Interviewer: How does a nanobody grip a surface where greasy side chains lie among charged groups and exposed backbone? That is the problem posed by UPF0250 protein KDF62_15065, from Pseudomonadota.

The target sequence is: MHEESIIEYPCDFPIKIMGKAEQDFARVALGIVKHHAPDFDEATMEIRASKGGNYLSITCTIRATSRRQLDQLYCALTEHPMVSVVL

The starting nanobody is: QVQLVESGGGVVQPGRSLRLSCAASGFTLPIELMGWYRQAPGKQRELVARIFTRIGLQNYADSVKGRFTISRDNSKNTMYLQMNSLKPEDTAVYYCAAITGTSPDDIYRYWGQGTQVTVSS

Structure prediction before any mutation:
């Protein structure tokens, strides 16, 4: 498949992960991110809640080293049942 | 002022191909996700294919894998769905969708008006 990408590696790549504000959502998302980007510093993870508190958005800025790494991470995140949206 | 306009629908025989287009205009925020959904009579609207615009990753429903291909022309802000080996089960109104925003309070989904695809023997 021909993909149109202008990402130059390595780069700092912010990924937003959204889902319901359920127990362990942040820990689950972090685990997936660390698996695919072991150098990710969890102290830099940003968490924001919706006004009603029903949803969380987690931003992880990783050091992306290849397209393959990003594809695998996005697939793992989008396949997890606790994750509603990955941007 | 935001618009998603689908085109390319029609009536075709099984085994034939169609290419749908979705032109996006009037967006003031970057489109983060684009996709095609379809709705057959009496059924719920279902995802067909989507593109994550920043990375170019594509997802497909199992029922269309290997037959349909989603693509996007970033310079024209236009998304396409190449539909090969069409089956009567693919008969539906096809909708273009786009998501903008990056905050849990500011995620917005936009829909086109749809284009009819009919696959009949």

Designer: It has to cover the nonpolar patches without leaving polar groups buried and unpaired. Its CDR2 loop lies against a target helix and the neighbouring strands, CDR1 meets the C-terminus, and CDR3 reaches across the strands to a loop. All the structures and binding effects I describe are computed by a prediction model, not measured in a laboratory. Numbering runs sequentially along each chain, without an antibody scheme, and each design is compared with the best so far, the incumbent.

Interviewer: Binder Arg54, in CDR2, rests on target Phe13 and hydrogen-bonds to Tyr74 and the backbone of Pro14 and Leu87. What does Arg54→Met do?

Designer: Predicted affinity decreases, and no reliable binding pose emerges. Methionine is long and flexible but cannot donate those hydrogen bonds, which probably explains the loss.

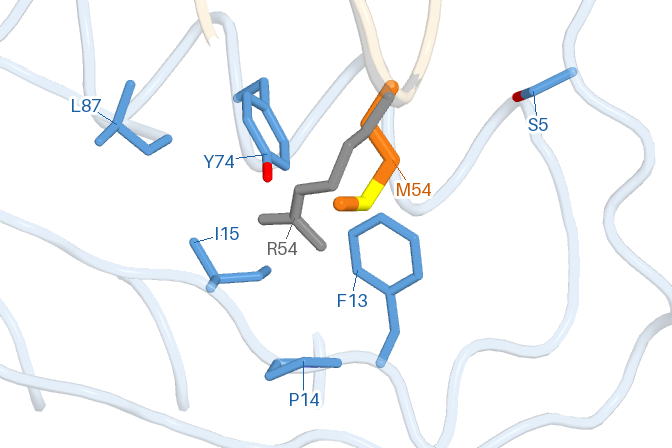
Arg54→Met near target Phe13, Pro14, Tyr74 and Leu87, with the old side chain gray, the new one orange and target residues blue. Here and below, any dashes link polar atoms that lie close in one sampled model; a bond that most other predictions lack is treated as absent in the text.

Interviewer: Glutamine can donate hydrogen bonds. Can Arg54→Gln serve the same partners?

Designer: It ranks worse, and its placement is uncertain. Glutamine is shorter and uncharged, so it may be unable to bridge the groups that arginine reaches.

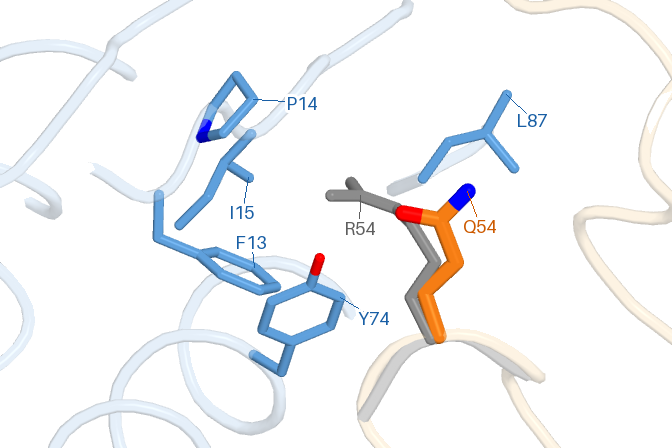
Arg54→Gln laid onto the earlier pose, with target Phe13, Pro14, Tyr74 and Leu87.

Interviewer: Binder Gln58, also in CDR2, has no lasting contact with the target. What about Gln58→Tyr?

Designer: The mutation is predicted to be neutral and is not kept. The tyrosine only grazes target Glu4 and Arg67, apparently too lightly to matter.

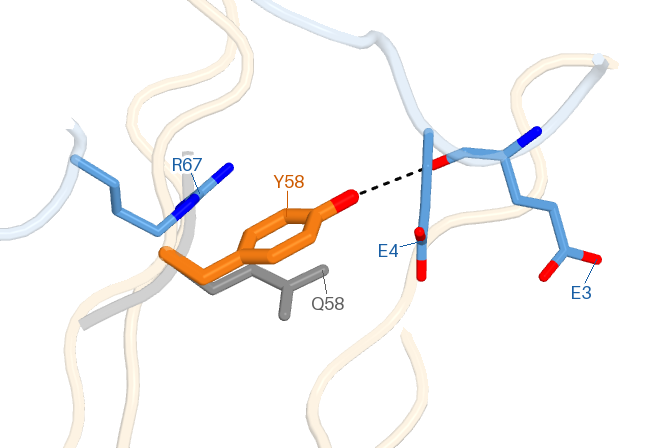
Gln58→Tyr with the old binder laid onto the new pose, beside target Glu3, Glu4 and Arg67.

Interviewer: In CDR3, Asp105 sits against target Ser50 and Lys51 and hydrogen-bonds to the lysine's backbone. How does Asp105→Ala fare?

Designer: It is predicted to be deleterious, leaving no dependable pose. A methyl group cannot accept a hydrogen bond, so CDR3 plausibly loses an anchor on that target loop.

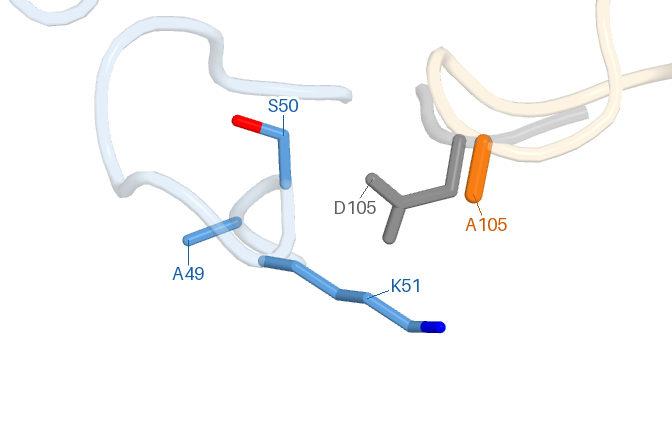
Asp105→Ala laid onto the earlier pose, with target Ala49, Ser50 and Lys51.

Interviewer: Nearby, binder Ile107 leans on target Met18. What happens with Ile107→Thr?

Designer: That is predicted to be tolerated, with no gain, so the incumbent stays. Threonine still touches Met18, suggesting that a smaller branched side chain suffices for this contact.

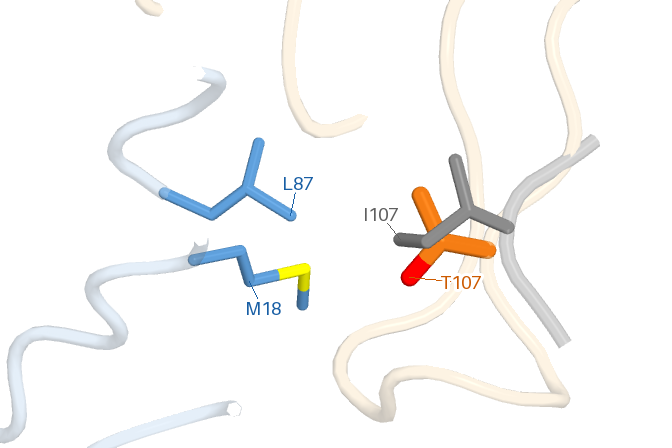
Ile107→Thr beside target Met18 and Leu87.

Interviewer: Back at binder Arg54, with its hydrogen bonds and its contact with target Phe13, what does Arg54→Ile give?

Designer: The design ranks worse and cannot be placed with confidence. Isoleucine might suit an aromatic neighbour, but like methionine it offers the polar partners nothing, which is the likely cost.

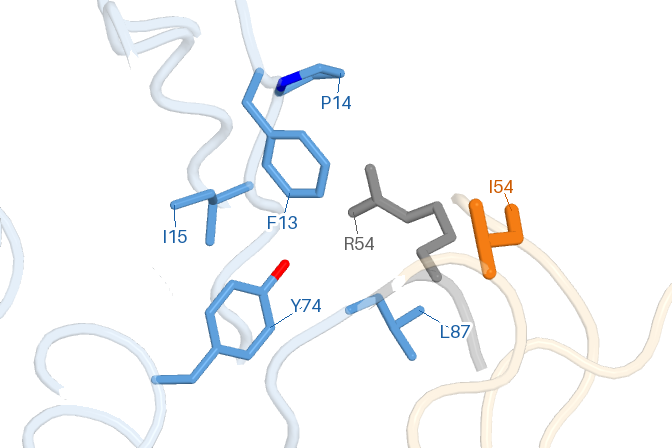
Arg54→Ile among target Phe13, Pro14, Tyr74 and Leu87.

Interviewer: Leu33, in CDR1, makes no consistent target contact. What is the effect of Leu33→Gln?

Designer: Predicted affinity increases, and this design becomes the incumbent. The glutamine just brushes target Val86. An amide may suit the exposed backbone of that strand better than leucine does, though so faint a contact hardly explains the gain.

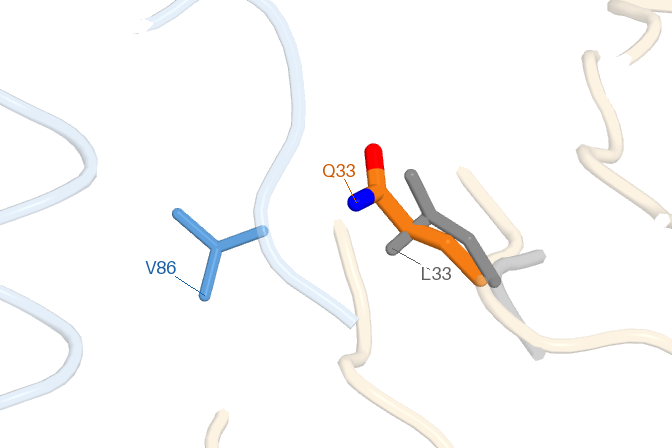
Leu33→Gln next to target Val86.

Interviewer: In this incumbent, CDR2's Ile55 lies against target Arg67, Leu70 and Tyr74, and its backbone hydrogen-bonds to Arg67. What about Ile55→Ala?

Designer: It ranks far better and is carried forward along with Gln33. The alanine nestles against target Phe13 and Tyr74, while binder Asn59 gains a hydrogen bond to target Thr78. My inference is that removing bulk lets CDR2 settle differently along the helix, improving contacts beyond the mutated position.

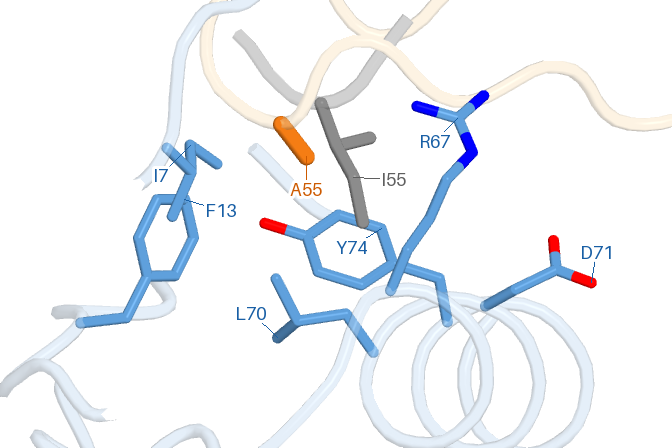
Ile55→Ala with target Phe13, Arg67, Leu70 and Tyr74.

Interviewer: Binder Arg54 now makes just a backbone hydrogen bond, to target Ser5. How does Arg54→Ile do in this setting?

Designer: Predicted affinity decreases sharply, and there is no trustworthy pose. The backbone contact alone doesn't explain that. Isoleucine branches close to the main chain and might distort the loop, or arginine's charge may still matter.

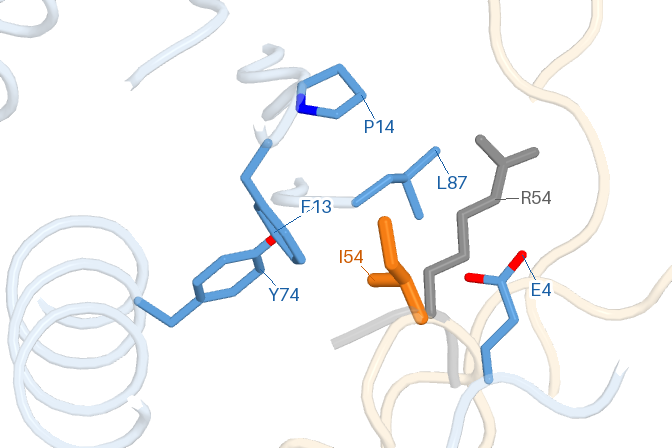
Arg54→Ile with target Glu4, Phe13, Pro14, Tyr74 and Leu87.

Interviewer: Binder Ala55 touches target Phe13 and Tyr74. What comes of Ala55→Arg?

Designer: It is predicted to be severely damaging. The arginine keeps Phe13 and hydrogen-bonds to target Tyr74 and the backbone of Pro14 and Leu87, the partners binder Arg54 has in the starting design. Other contacts shift too: binder Arg50 gains a hydrogen bond to target Thr78, but binder Phe52 trades Thr78 for Leu87, and binder Glu32 loses Leu87. The loop seems to slip out of register, at a cost the new bonds do not repay.

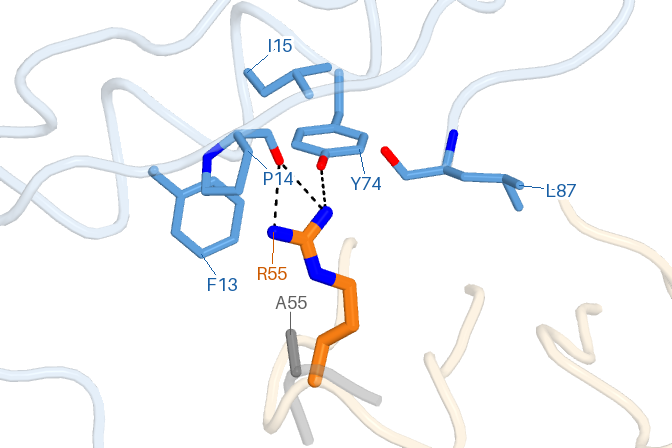
Ala55→Arg with the old binder laid onto the new pose, near target Phe13, Pro14, Tyr74 and Leu87.

Interviewer: In the incumbent, CDR1's Glu32 rests against target Leu87. What does Glu32→Ile do?

Designer: The design ranks far worse, with no well-defined pose. A leucine neighbour might seem to invite a hydrophobic partner, but this one ends the chain, and its surroundings may favor a flexible, polar side chain.

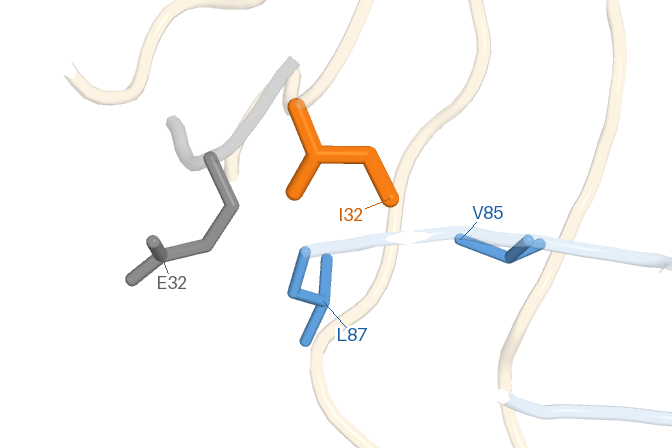
Glu32→Ile beside target Val85 and Leu87.

Interviewer: And Asn59→Val, at the CDR2 position that hydrogen-bonds to target Thr78?

Designer: There is a large decrease in predicted affinity. Valine contacts target Tyr74 and Cys75 instead. Although some contacts form elsewhere, binder Arg50 and Phe52 both leave Thr78, and binder Ala55 leaves Tyr74. The amide probably helps to position the loop on the helix.

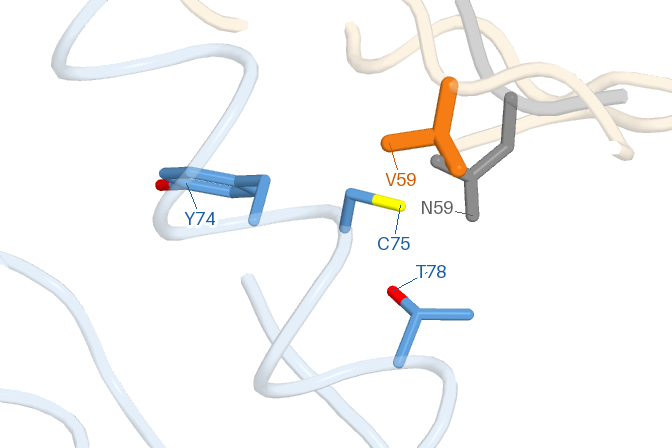
Asn59→Val with target Tyr74, Cys75 and Thr78.

Interviewer: Arg50, at the start of CDR2, also lies against target Thr78. Where does Arg50→Val rank?

Designer: It ranks far worse. Valine makes no stable target contact, and binder Phe52, Ala55 and Leu57 lose target Thr78, Tyr74 and Asp71, respectively. CDR3 gains hydrogen bonds to target Lys16 and Ser84, but these apparently cannot replace a long side chain reaching the helix.

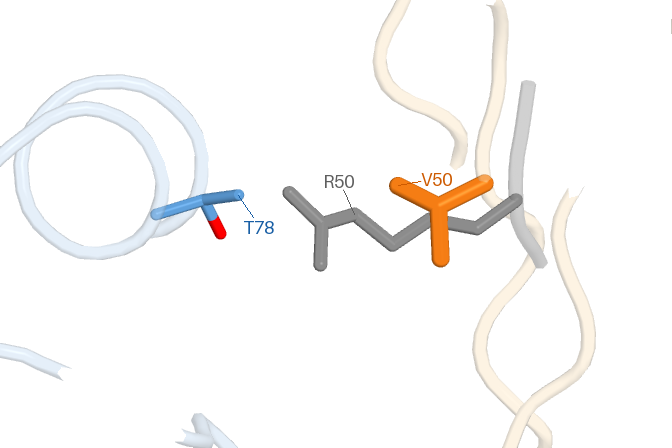
Arg50→Val near target Thr78.

Interviewer: What if binder Ala55, against target Phe13 and Tyr74, takes a larger nonpolar side chain through Ala55→Leu?

Designer: That is predicted to be strongly deleterious. Leucine touches target Ile7 and Phe13 but not Tyr74, and binder Phe52 loses target Thr78. Taken with isoleucine and arginine, this points to size as the difficulty.

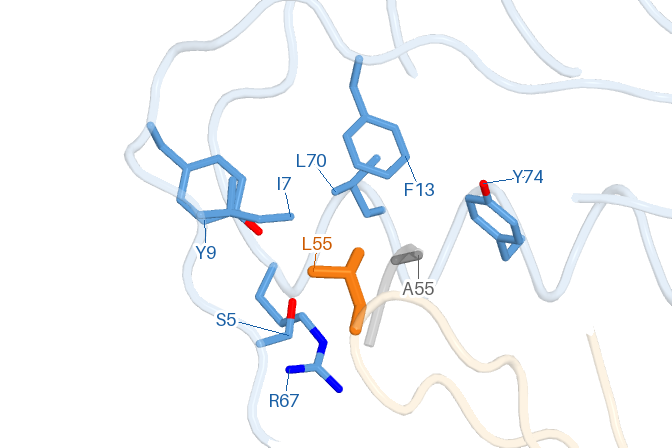
Ala55→Leu among target Ile7, Phe13, Arg67, Leu70 and Tyr74.

Interviewer: Next door, binder Gly56 hydrogen-bonds through its backbone to target Arg67. What does Gly56→Ala bring?

Designer: It is predicted to be advantageous, and the design takes over as incumbent. The backbone bond survives, and the alanine adds a contact with target Ser5. Its methyl group may fill a small gap while making the loop less floppy.

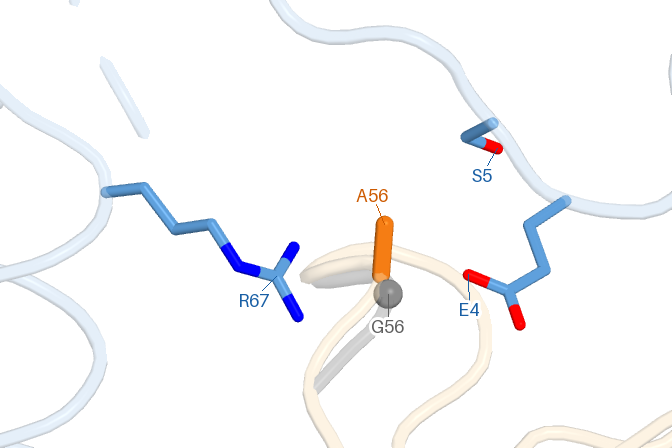
Gly56→Ala with target Glu4, Ser5 and Arg67.

Interviewer: Thr53, in the same binder loop, has no persistent target contact. How about Thr53→Asp?

Designer: Predicted affinity decreases steeply. Aspartate doesn't engage the target either, and the only new contact is between binder Asp73 and target Met1, so the contacts leave this unexplained. The added charge could disturb the shape of CDR2.

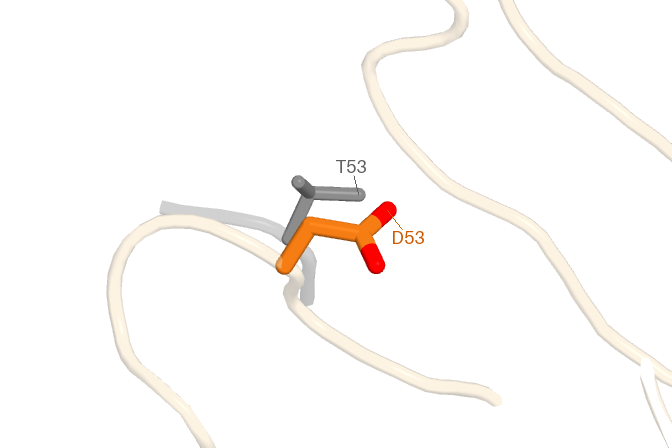
Thr53→Asp, with no target residue close enough to be drawn.

Interviewer: Binder Ala55 still meets target Phe13 and Tyr74. What is the prediction for Ala55→Lys?

Designer: It ranks far worse than the incumbent. Like arginine, lysine touches Phe13 and hydrogen-bonds to target Tyr74 and the backbone of Pro14 and Leu87. Amid similar rearrangements, binder Glu32, Phe52 and Leu57 lose target Leu87, Thr78 and Asp71, respectively. Every larger residue tried here seems to prevent the fit that alanine allows.

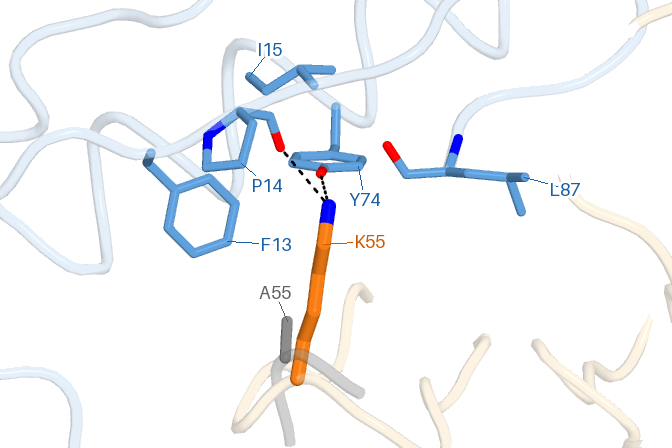
Ala55→Lys with the old binder laid onto the new pose, near target Phe13, Pro14, Tyr74 and Leu87.

Interviewer: CDR2's Leu57 lies across Arg67, Leu70, Asp71 and Tyr74 of the target helix. What follows from Leu57→Ile?

Designer: Predicted affinity decreases, so leucine stays. Isoleucine retains only Asp71 and Tyr74, and binder Ala56 loses its backbone bond to target Arg67. The two side chains are the same size, so the position of the branch probably decides the fit.

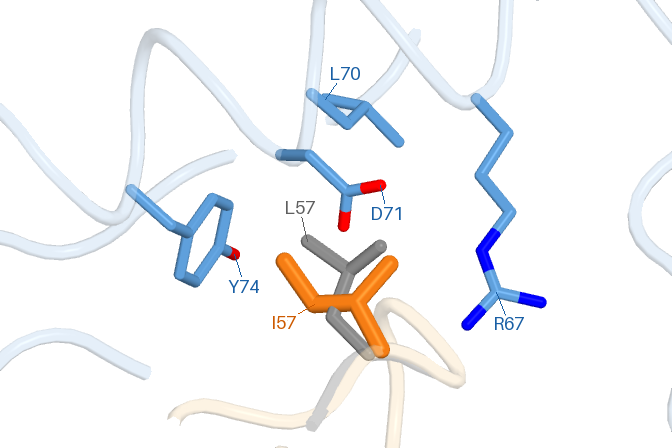
Leu57→Ile against target Arg67, Leu70, Asp71 and Tyr74.

Interviewer: Which design ranks best overall?

Designer: The one carrying Leu33→Gln + Ile55→Ala + Gly56→Ala. It ranks far better than the start, and its interface is predicted with confidence.

Its sequence is: QVQLVESGGGVVQPGRSLRLSCAASGFTLPIEQMGWYRQAPGKQRELVARIFTRAALQNYADSVKGRFTISRDNSKNTMYLQMNSLKPEDTAVYYCAAITGTSPDDIYRYWGQGTQVTVSS

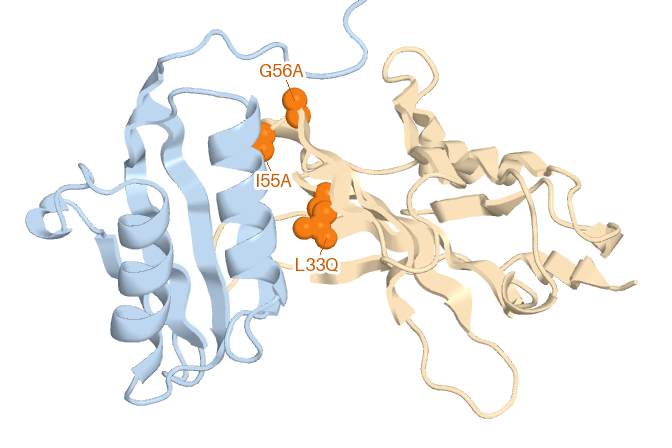
The whole final complex, with the target pale blue, the binder pale orange and the side chains that differ from the start as orange spheres.

Interviewer: So what does this target want from a binder?

Designer: The predictions favor a CDR2 that fits closely along the helix. That means alanine at binder position 55, against target Phe13 and Tyr74, and another at 56, touching target Ser5 with its backbone bonded to Arg67. Binder Leu57 spreads over the helix, and Gln58 also hydrogen-bonds to target Arg67. The binder's long Arg50 and aromatic Phe52 meet target Thr78, with the ring reaching Tyr74 and Val86 as well.

In CDR1 they favor polar side chains: Glu32 beside target Leu87, and Gln33, which in the best design hydrogen-bonds to the backbone of target Val86. In CDR3 they favor Asp105 as an acceptor for the backbone of target Lys51. Binder Ile99, Thr102, Pro104 and Ile107 cover the strands, and threonine is tolerated at 107 in the starting design.

Interviewer: And what should be avoided?

Designer: The predictions disfavor bulk at binder position 55, even when it adds hydrogen bonds, along with isoleucine at 57 and aspartate at 53. They also disfavor the branched nonpolar replacements tried for binder Glu32, Arg50, Arg54 and Asn59. Arg54 and Asn59 make no steady contact in the best design, yet every replacement tried in earlier incumbents ranks worse, so the predictions favor keeping both.